Side-chain changes in a minibinder against a SAM-dependent methyltransferase

The starting design was a 91-residue minibinder that rested its second and third helices against a SAM-dependent methyltransferase. All structures and binding outcomes here were computed, not measured.

Target: MRRDRVNARLRAVAAAIPEDAGSVADVGAGDGQLARHLSASGRRVVASERLPGPFQRLRESSPSLDCRLGDGLSVLRPAEVECVVMAGMGGCTIAGVLRASLAASPGLVSALRCLVLQPQQSAGELVEWLRAAGFRYLASAEASDRGRSYTVLVVQPPA

Starting binder: MSAWEKILEEFSKYTQEQVYEMANEFIDSFIDELKEYFKQLNEEAGDEEYAGKLTDEQKIFVDEVFNYLEEGFDDLIEDAFEEIEKRKAAQ

Computed backbone of the complex, before any changes:
Amino acid sequence: MRRDRVNARLRAVAAAIPEDAGSVADVGAGDGQLARHLSASGRRVVASERLPGPFQRLRESSPSLDCRLGDGLSVLRPAEVECVVMAGMGGCTIAGVLRASLAASPGLVSALRCLVLQPQQSAGELVEWLRAAGFRYLASAEASDRGRSYTVLVVQPPA
Amino acid sequence: MSAWEKILEEFSKYTQEQVYEMANEFIDSFIDELKEYFKQLNEEAGDEEYAGKLTDEQKIFVDEVFNYLEEGFDDLIEDAFEEIEKRKAAQ
């Protein structure tokens, strides 16, 4: 079964992105629901997936988006986008992607205006990792959907 | 009445939100058991560093199982209640 509409969780993620951010990467875009929504609002959007199967589905569902295959933030050049979004994945997975990106390309991470992170679970572990890694918190929000509450985090990269 | 129709009849005794809550309880319980199983495997391997803990790889695996279950249940429940409403509207 597939979902073609943006649910309350993804609307909260979209609302957390600075309104004046003209460029965004949706990392781990799935079938592209959020990425298409962000593009429809007039933003330049990069959508990425790590594995060929999910990437093929992303490209098929989102033929007009800039879709890229690659691990985490490696698909981006420094300052290519203002903001990165990672939503719909686990908090430990998000932390793992960011740890790898900081090790491989710290300039890429430090050039971001902000990151919008929405873990499906393990939010506490993500928050602790972000703090220890020196990320600064700008905002947080909650969204309820299908009997669960989800945390949306807006952070800045370490200075 | 088909087996599928009987299942839809049972689901219609609850609100859609109630069914999501029941699925969430199952998911949370299953995830807790999975975590305990991995901790037991680590102990059986004699890994004192990970006694009572999960490795980073195990944590990521648990995250993926959670996401798969959550998405699968959400989709199936939504489809079931759409069908229930569709059948009500056809009467």
């Amino acid at each position: 079964m597939r979902r073609d509409r943006v649910n309350a969780r993804l609307r909260a993620v979209a609302a957390a992105i600075p309104e004046d951010a003209g460029s965004v990467a949706d990392v781990g875009a799935g079938d592209g629901q959020l990425a298409r929504h962000l593009s429809a609002s007039g933003r330049r959007v990069v959508a990425s997936e790590r594995l060929p199967g999910p990437f093929q589905r992303l490209r098929e569902s989102s033929p007009s988006l800039d879709c890229r295959l690659g691990d985490g933030l490696s698909v981006l050049r420094p300052a290519e986008v203002e903001c990165v979004v990672m939503a719909g994945m686990g908090g430990c997975t998000i932390a793992g992607v960011l740890r790898a990106s900081l090790a491989a390309s710290p300039g890429l991470v430090s050039a971001l205006r902000c990151l919008v992170l929405q873990p499906q679970q393990s939010a506490g572990e993500l928050v602790e990792w972000l703090r220890a890694a020196g990320f600064r918190y700008l905002a947080s929000a909650e969204a309820s959907d299908r009997g669960r509450s989800y945390t949306v985090l807006v952070v800045q990269p370490p200075a | 009445m088909s087996a599928w129709e009987k299942i839809l009849e049972e689901f219609s005794k609850y609100t859609q939100e109630q069914v999501y809550e029941m699925a969430n309880e199952f998911i949370d319980s299953f995830i807790d058991e999975l975590k305990e199983y991995f901790k037991q495997l680590n102990e059986e391997a004699g890994d004192e560093e990970y006694a009572g803990k999960l490795t980073d790889e195990q944590k990521i695996f648990v995250d993926e199982v959670f996401n798969y279950l959550e998405e699968g249940f959400d989709d199936l429940i939504e489809d079931a209640f759409e069908e229930i409403e569709k059948r009500k509207a056809a009467q």

From helix 2, Tyr20, Asn24 and Asp28 met the target's Arg146 to Arg148 stretch. On helix 3, Lys59 and Asp63 lay against target Cys92, Phe66 and Asn67 touched target Gln120, Glu70 paired with target Arg148, and Asp74 and Glu78 reached target Arg146. Each mutant was built on, and compared with, the best binder so far, called the template.

Following Tyr20Arg + Asn67Phe, the binder was predicted to bind far less tightly. Tyr20 had rested on target Arg146 and Asn67 on target Gln120. The mutant could not be placed reliably, so no new contacts could explain the loss.

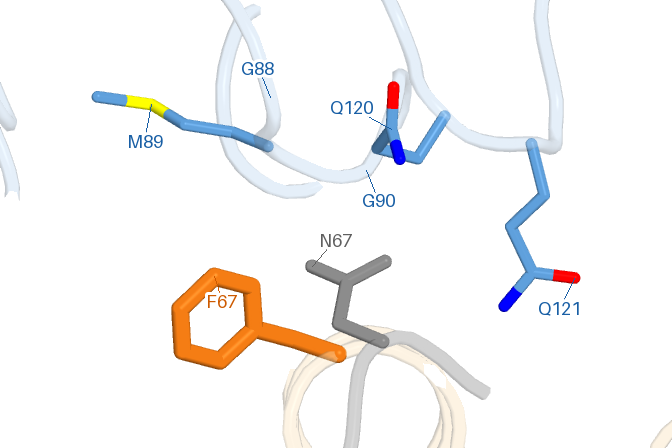
Asn67Phe near target Gln120 and Gln121, with the old side chain gray, the new one orange and target residues blue. These views use one predicted model apiece and draw its polar contacts as dashes; only those that persist from model to model count as bonds in the text.

Swapping in Asn24Leu + Phe66Ser left a far weaker predicted binder. Leucine still touched target Arg148 but lost asparagine's hydrogen bonds to that residue and the neighbouring backbone. Serine kept only target Gln121 among the ring's partners, giving up Gln120 and Arg148. Either loss could have mattered.

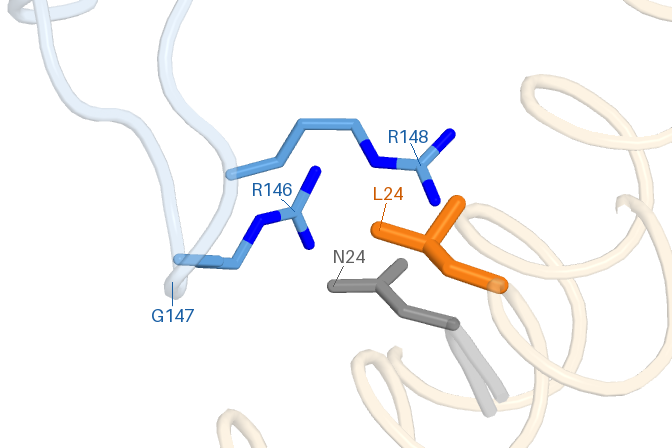
Asn24Leu beside target Arg146, Gly147 and Arg148.

With Glu78Asp + Ala89Lys, predicted binding improved, and this mutant became the template. The shorter acid kept its salt bridge to target Arg146, position 89 made no lasting contact, and Asn24 lost a hydrogen bond to target Gly147. The contacts did not explain the gain.

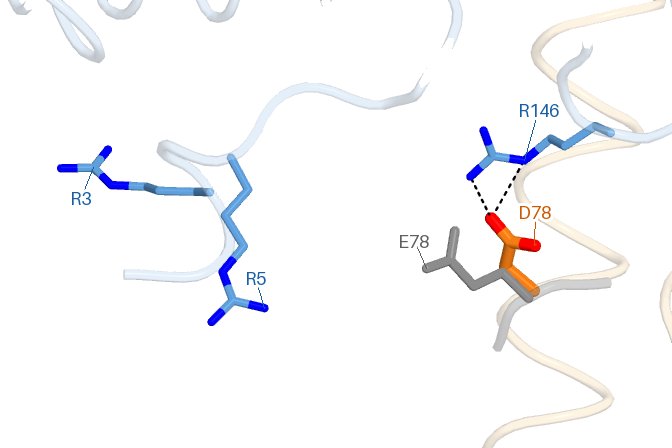
Glu78Asp with target Arg3, Arg5 and Arg146.

Tyr20Phe + Asn24Ala gave a worse predicted binder. Both positions stayed in contact, but their side-chain hydrogen bonds to target Arg146 and Arg148 disappeared, suggesting that this patch rewarded polar groups as well as packing.

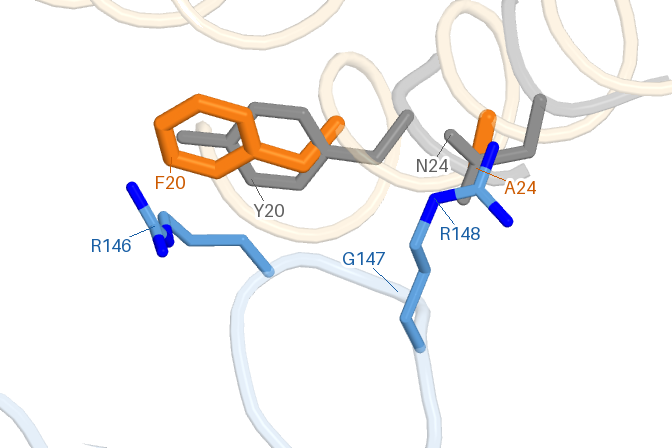
Tyr20Phe and Asn24Ala beside target Arg146, Gly147 and Arg148.

After Ile60Arg + Glu70Val, modelled binding was far weaker. Position 60 left target Cys92 and paired with target Asp71, but brought positive charge close to target Arg50. Valine touched target Arg148 without glutamate's salt bridge or its hydrogen bonds to target Gln120 and Tyr150. Repulsion and lost pairing may both have contributed.

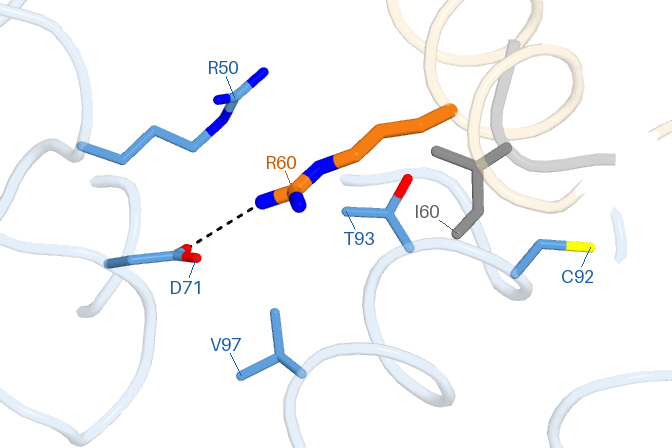
Ile60Arg among target Arg50, Asp71, Cys92 and Thr93.

Introducing Glu57Lys + Asp63Glu made a stronger predicted binder, and both changes were kept. Position 57 had no stable contact before or after. Glu63 retained hydrogen bonds to the backbone of target Cys92 and Thr93 and added one to target Gly91. These residues begin a helix, where free backbone NH groups welcome a carboxylate, and the longer side chain probably reached them better.

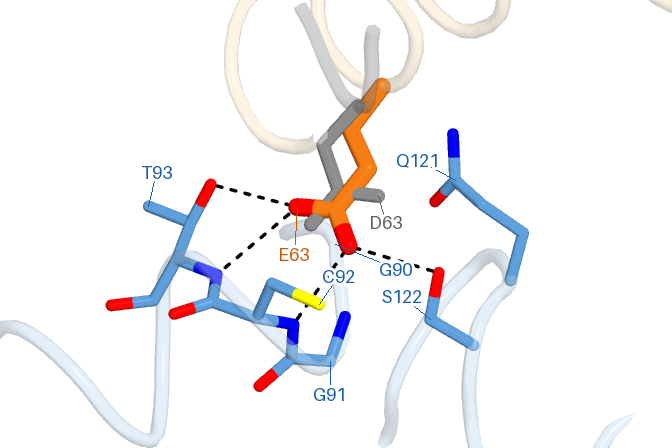
Asp63Glu with target Gly90 to Thr93, Gln121 and Ser122.

With Asp74Asn + Asp78Glu, predicted binding held about steady, and the template stayed. Position 74 still lay against target Arg146, and either acid at 78 formed the salt bridge to it.

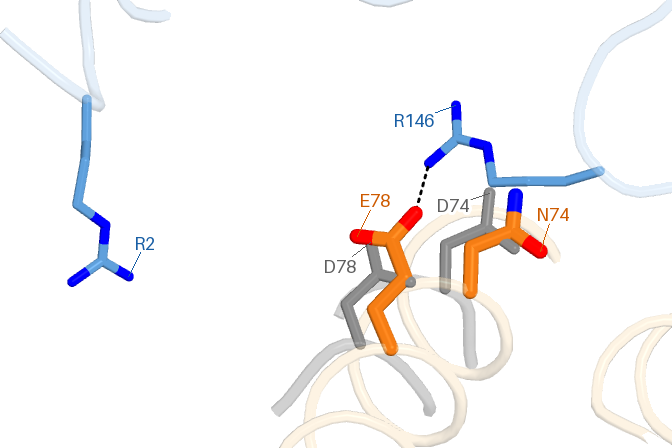
Asp74Asn and Asp78Glu near target Arg2 and Arg146.

Ala23Lys + Val62Ile gave a better predicted binder and became the template. Lys23 put a positive charge near target Arg148, and position 62 lost its faint contact with target Gln121. Ile60 gained packing against target Thr93, while Glu70 exchanged its hydrogen bonds to target Gln120 and Tyr150 for packing against Arg148. These mixed shifts offered no clear explanation.

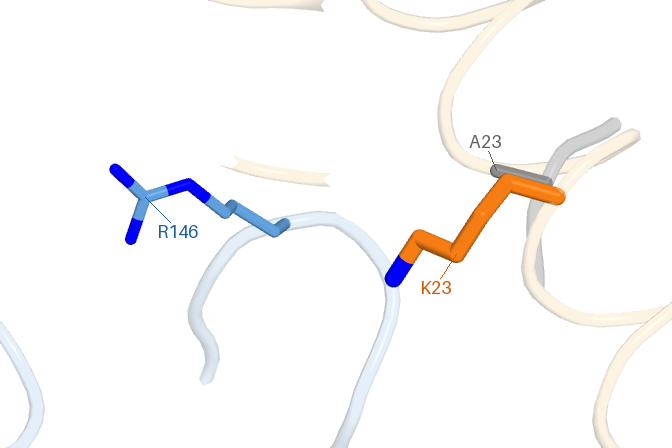
Ala23Lys near target Arg146.

Following Glu63Gln + Asp74Asn, the binder was expected to hold far less tightly. Gln63 kept a hydrogen bond to target Thr93 but lost those to the helix backbone, and Lys59 and Ile60 came away from target Cys92. Asn74 lacked the salt bridge that Asp74 made to target Arg146 in this template. Glutamine matches glutamate in length, so the missing charge was a likely cause.

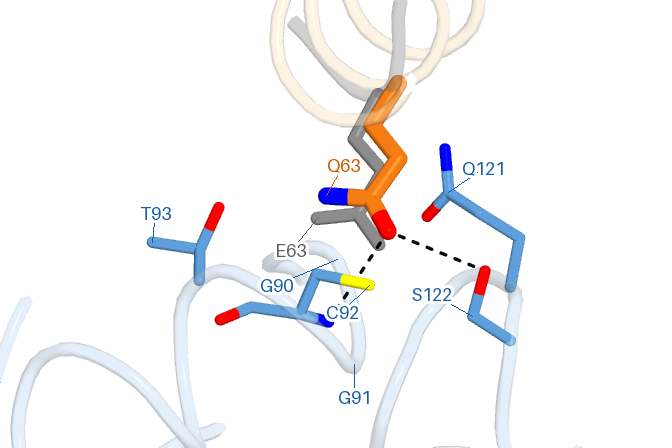
Glu63Gln with target Gly90 to Thr93, Gln121 and Ser122.

Swapping in Glu21Gln + Ala45Ser left an about equally good predicted binder, and neither change was kept. These helix 2 positions had no persistent contact with the target in either form.

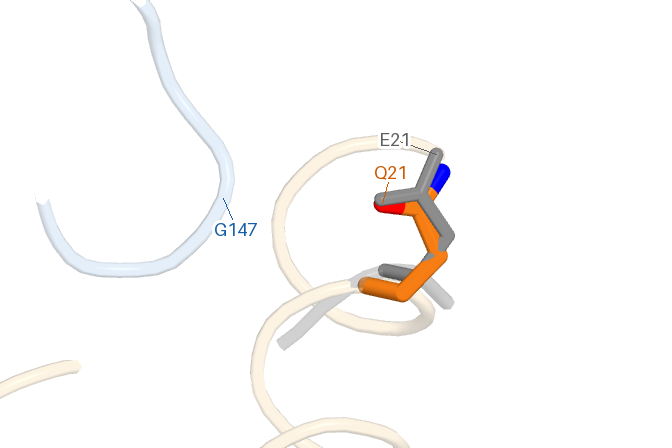
Glu21Gln near target Gly147.

With Tyr20Glu + Glu70Tyr, predicted binding deteriorated. Glu20 still touched target Arg146. Tyr70 lay against target Arg148 and hydrogen-bonded to target Tyr150, but this apparently did not repay the lost salt bridge, the missing ring at 20, or both. Asn24 also lost its hydrogen bond to target Arg148.

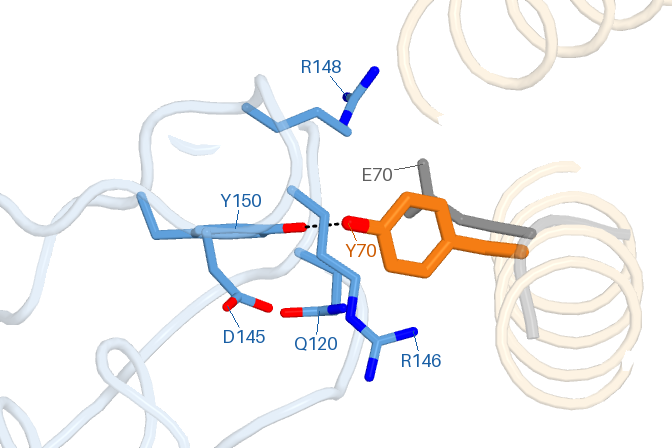
Glu70Tyr among target Gln120, Arg146, Arg148 and Tyr150.

Asn67Gly + Glu70Ser made a worse binder in the prediction. Asn67 had touched target Gln120 and hydrogen-bonded to target Gln121, which glycine only grazed. Ser70 no longer reached target Arg148. Glycine may also have loosened the binder's helix.

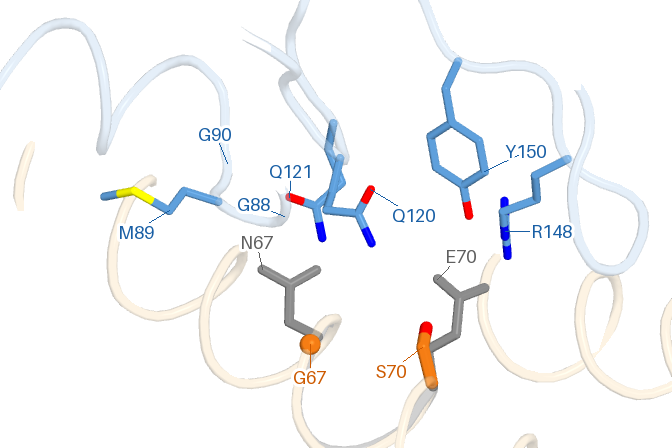
Asn67Gly and Glu70Ser with target Gln120, Gln121, Arg148 and Tyr150.

After Glu63Lys + Asp78Asn, computed binding was far weaker, and no dependable placement emerged. The changes removed the acids that had engaged the start of the target helix and target Arg146. Lysine would be expected to suit those backbone NH groups poorly.

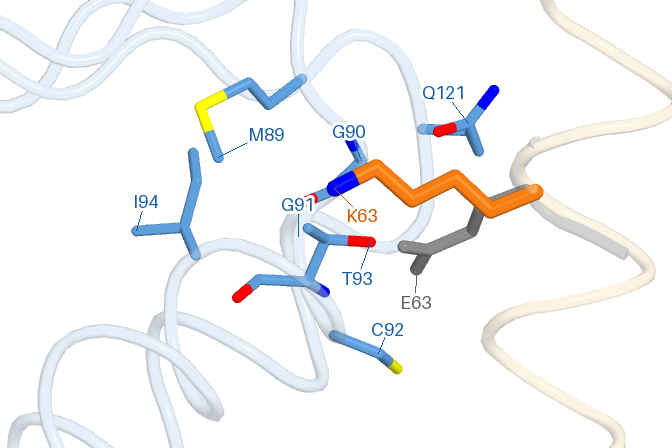
Glu63Lys, laid onto the earlier design's pose, near target Gly90 to Thr93 and Gln121.

Introducing Phe66Tyr + Asp78Trp left a weaker predicted binder. Tyr66 hydrogen-bonded to target Arg148, where phenylalanine had packed, and leaned on target Gln121. Trp78 rested against target Arg5 and gave up the salt bridge to target Arg146, a plausible cost that could not be separated from the change at 66.

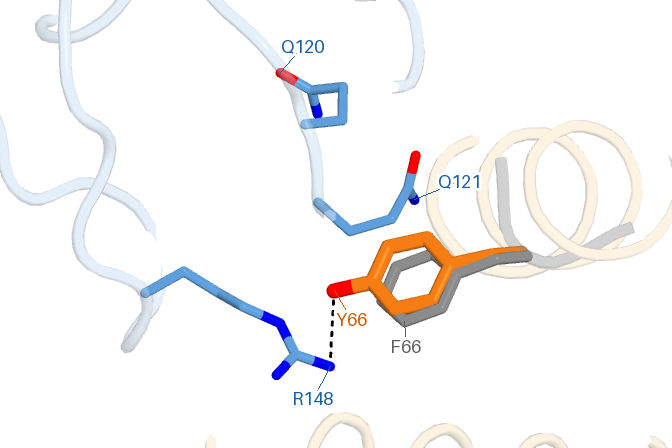
Phe66Tyr with target Gln120, Gln121 and Arg148.

With Asn24Asp + Glu63Asp, predicted binding deteriorated sharply. Asp24 gained a salt bridge to target Arg148 but lost the hydrogen bond to the backbone of target Arg146, perhaps because it lacks asparagine's donor group. Asp63 fell short of target Gly91, consistent with the earlier gain when this acid was lengthened.

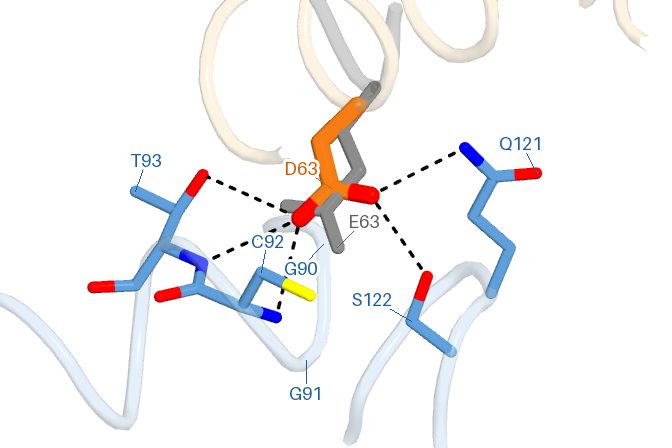
Glu63Asp with target Gly90 to Thr93, Gln121 and Ser122.

Tyr20Gln + Ile60Trp gave a far worse predicted binder. Gln20 stayed against target Arg146, while Trp60 kept target Thr93 but lost Cys92. The binder's Glu64 also lost its salt bridge to target Arg50, so the indole may have been too bulky here.

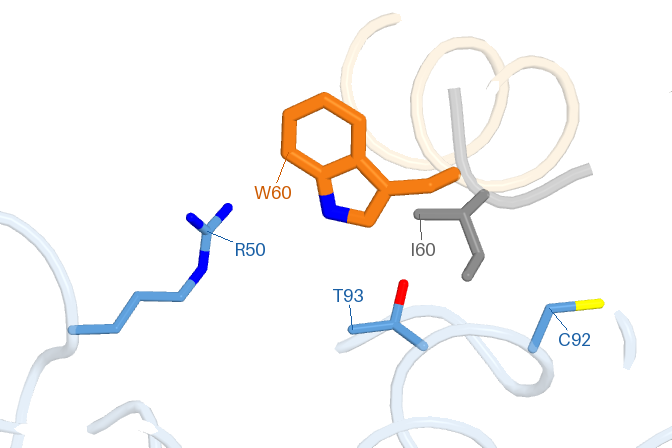
Ile60Trp among target Arg50, Cys92 and Thr93.

Following Asn67Ser + Asp74Asn, the binder was predicted to bind less tightly. Serine only brushed target Gly88 and Gln121, losing asparagine's packing and hydrogen bond, and Asn74 lost the salt bridge to target Arg146. Asp74Asn had been tolerated in an earlier pair, which tentatively implicated position 67.

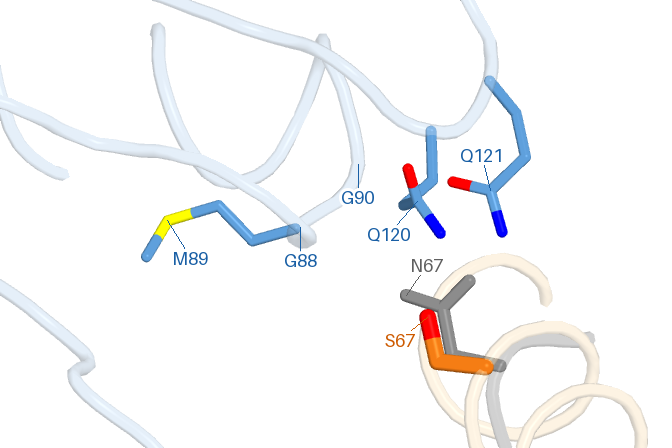
Asn67Ser near target Gly88, Gln120 and Gln121.

Swapping in Glu63Thr + Glu70Gln left a far weaker predicted binder. Thr63 met target Gln120 and Gln121 but no longer the start of the helix, and Lys59 and Ile60 lost target Cys92. Gln70 hydrogen-bonded to target Arg148 and Tyr150 without a salt bridge. These neutral groups seemed poor substitutes for the acids.

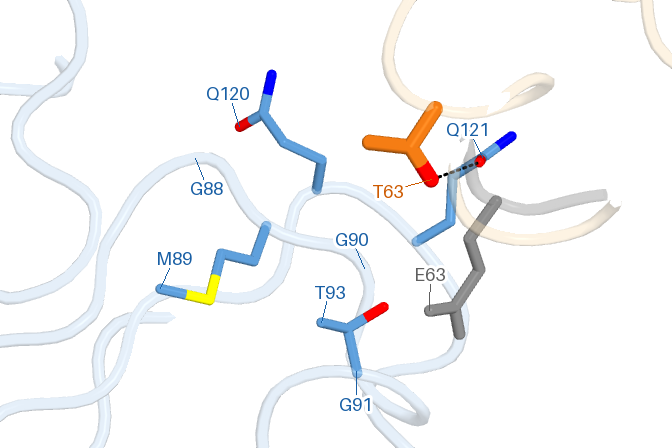
Glu63Thr with target Gly91, Thr93, Gln120 and Gln121.

The best design carried Ala23Lys + Glu57Lys + Val62Ile + Asp63Glu + Glu78Asp + Ala89Lys and was predicted to bind far better than the start.

Final binder: MSAWEKILEEFSKYTQEQVYEMKNEFIDSFIDELKEYFKQLNEEAGDEEYAGKLTDKQKIFIEEVFNYLEEGFDDLIDDAFEEIEKRKKAQ

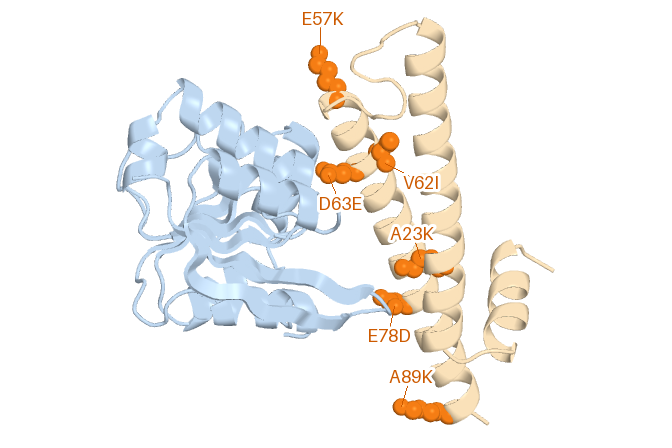
The final complex, with the target pale blue, the binder pale orange and side chains that differ from the start as orange spheres.

The predictions most clearly favored glutamate at binder position 63, reaching the backbone of target Gly91 to Thr93. Every mutant that replaced it with a shorter, neutral or positive residue fared far worse. They also favored acids at 70 and 78 facing target Arg148 and Arg146, with Asp28 and Asp74 making further salt bridges, although Asp28 was never varied. Asparagine suited 24 and 67, where it hydrogen-bonded to the target, while Tyr20, Ile60 and Phe66 supplied packing against target Arg146, Cys92 and Arg148, respectively.

The predictions argued against removing the acids at 63, 70 or 78, shrinking the side chains at 24, 66 or 67, or placing a bulky or positive residue at 60. Because changes always came in pairs, each single-position preference remained an inference.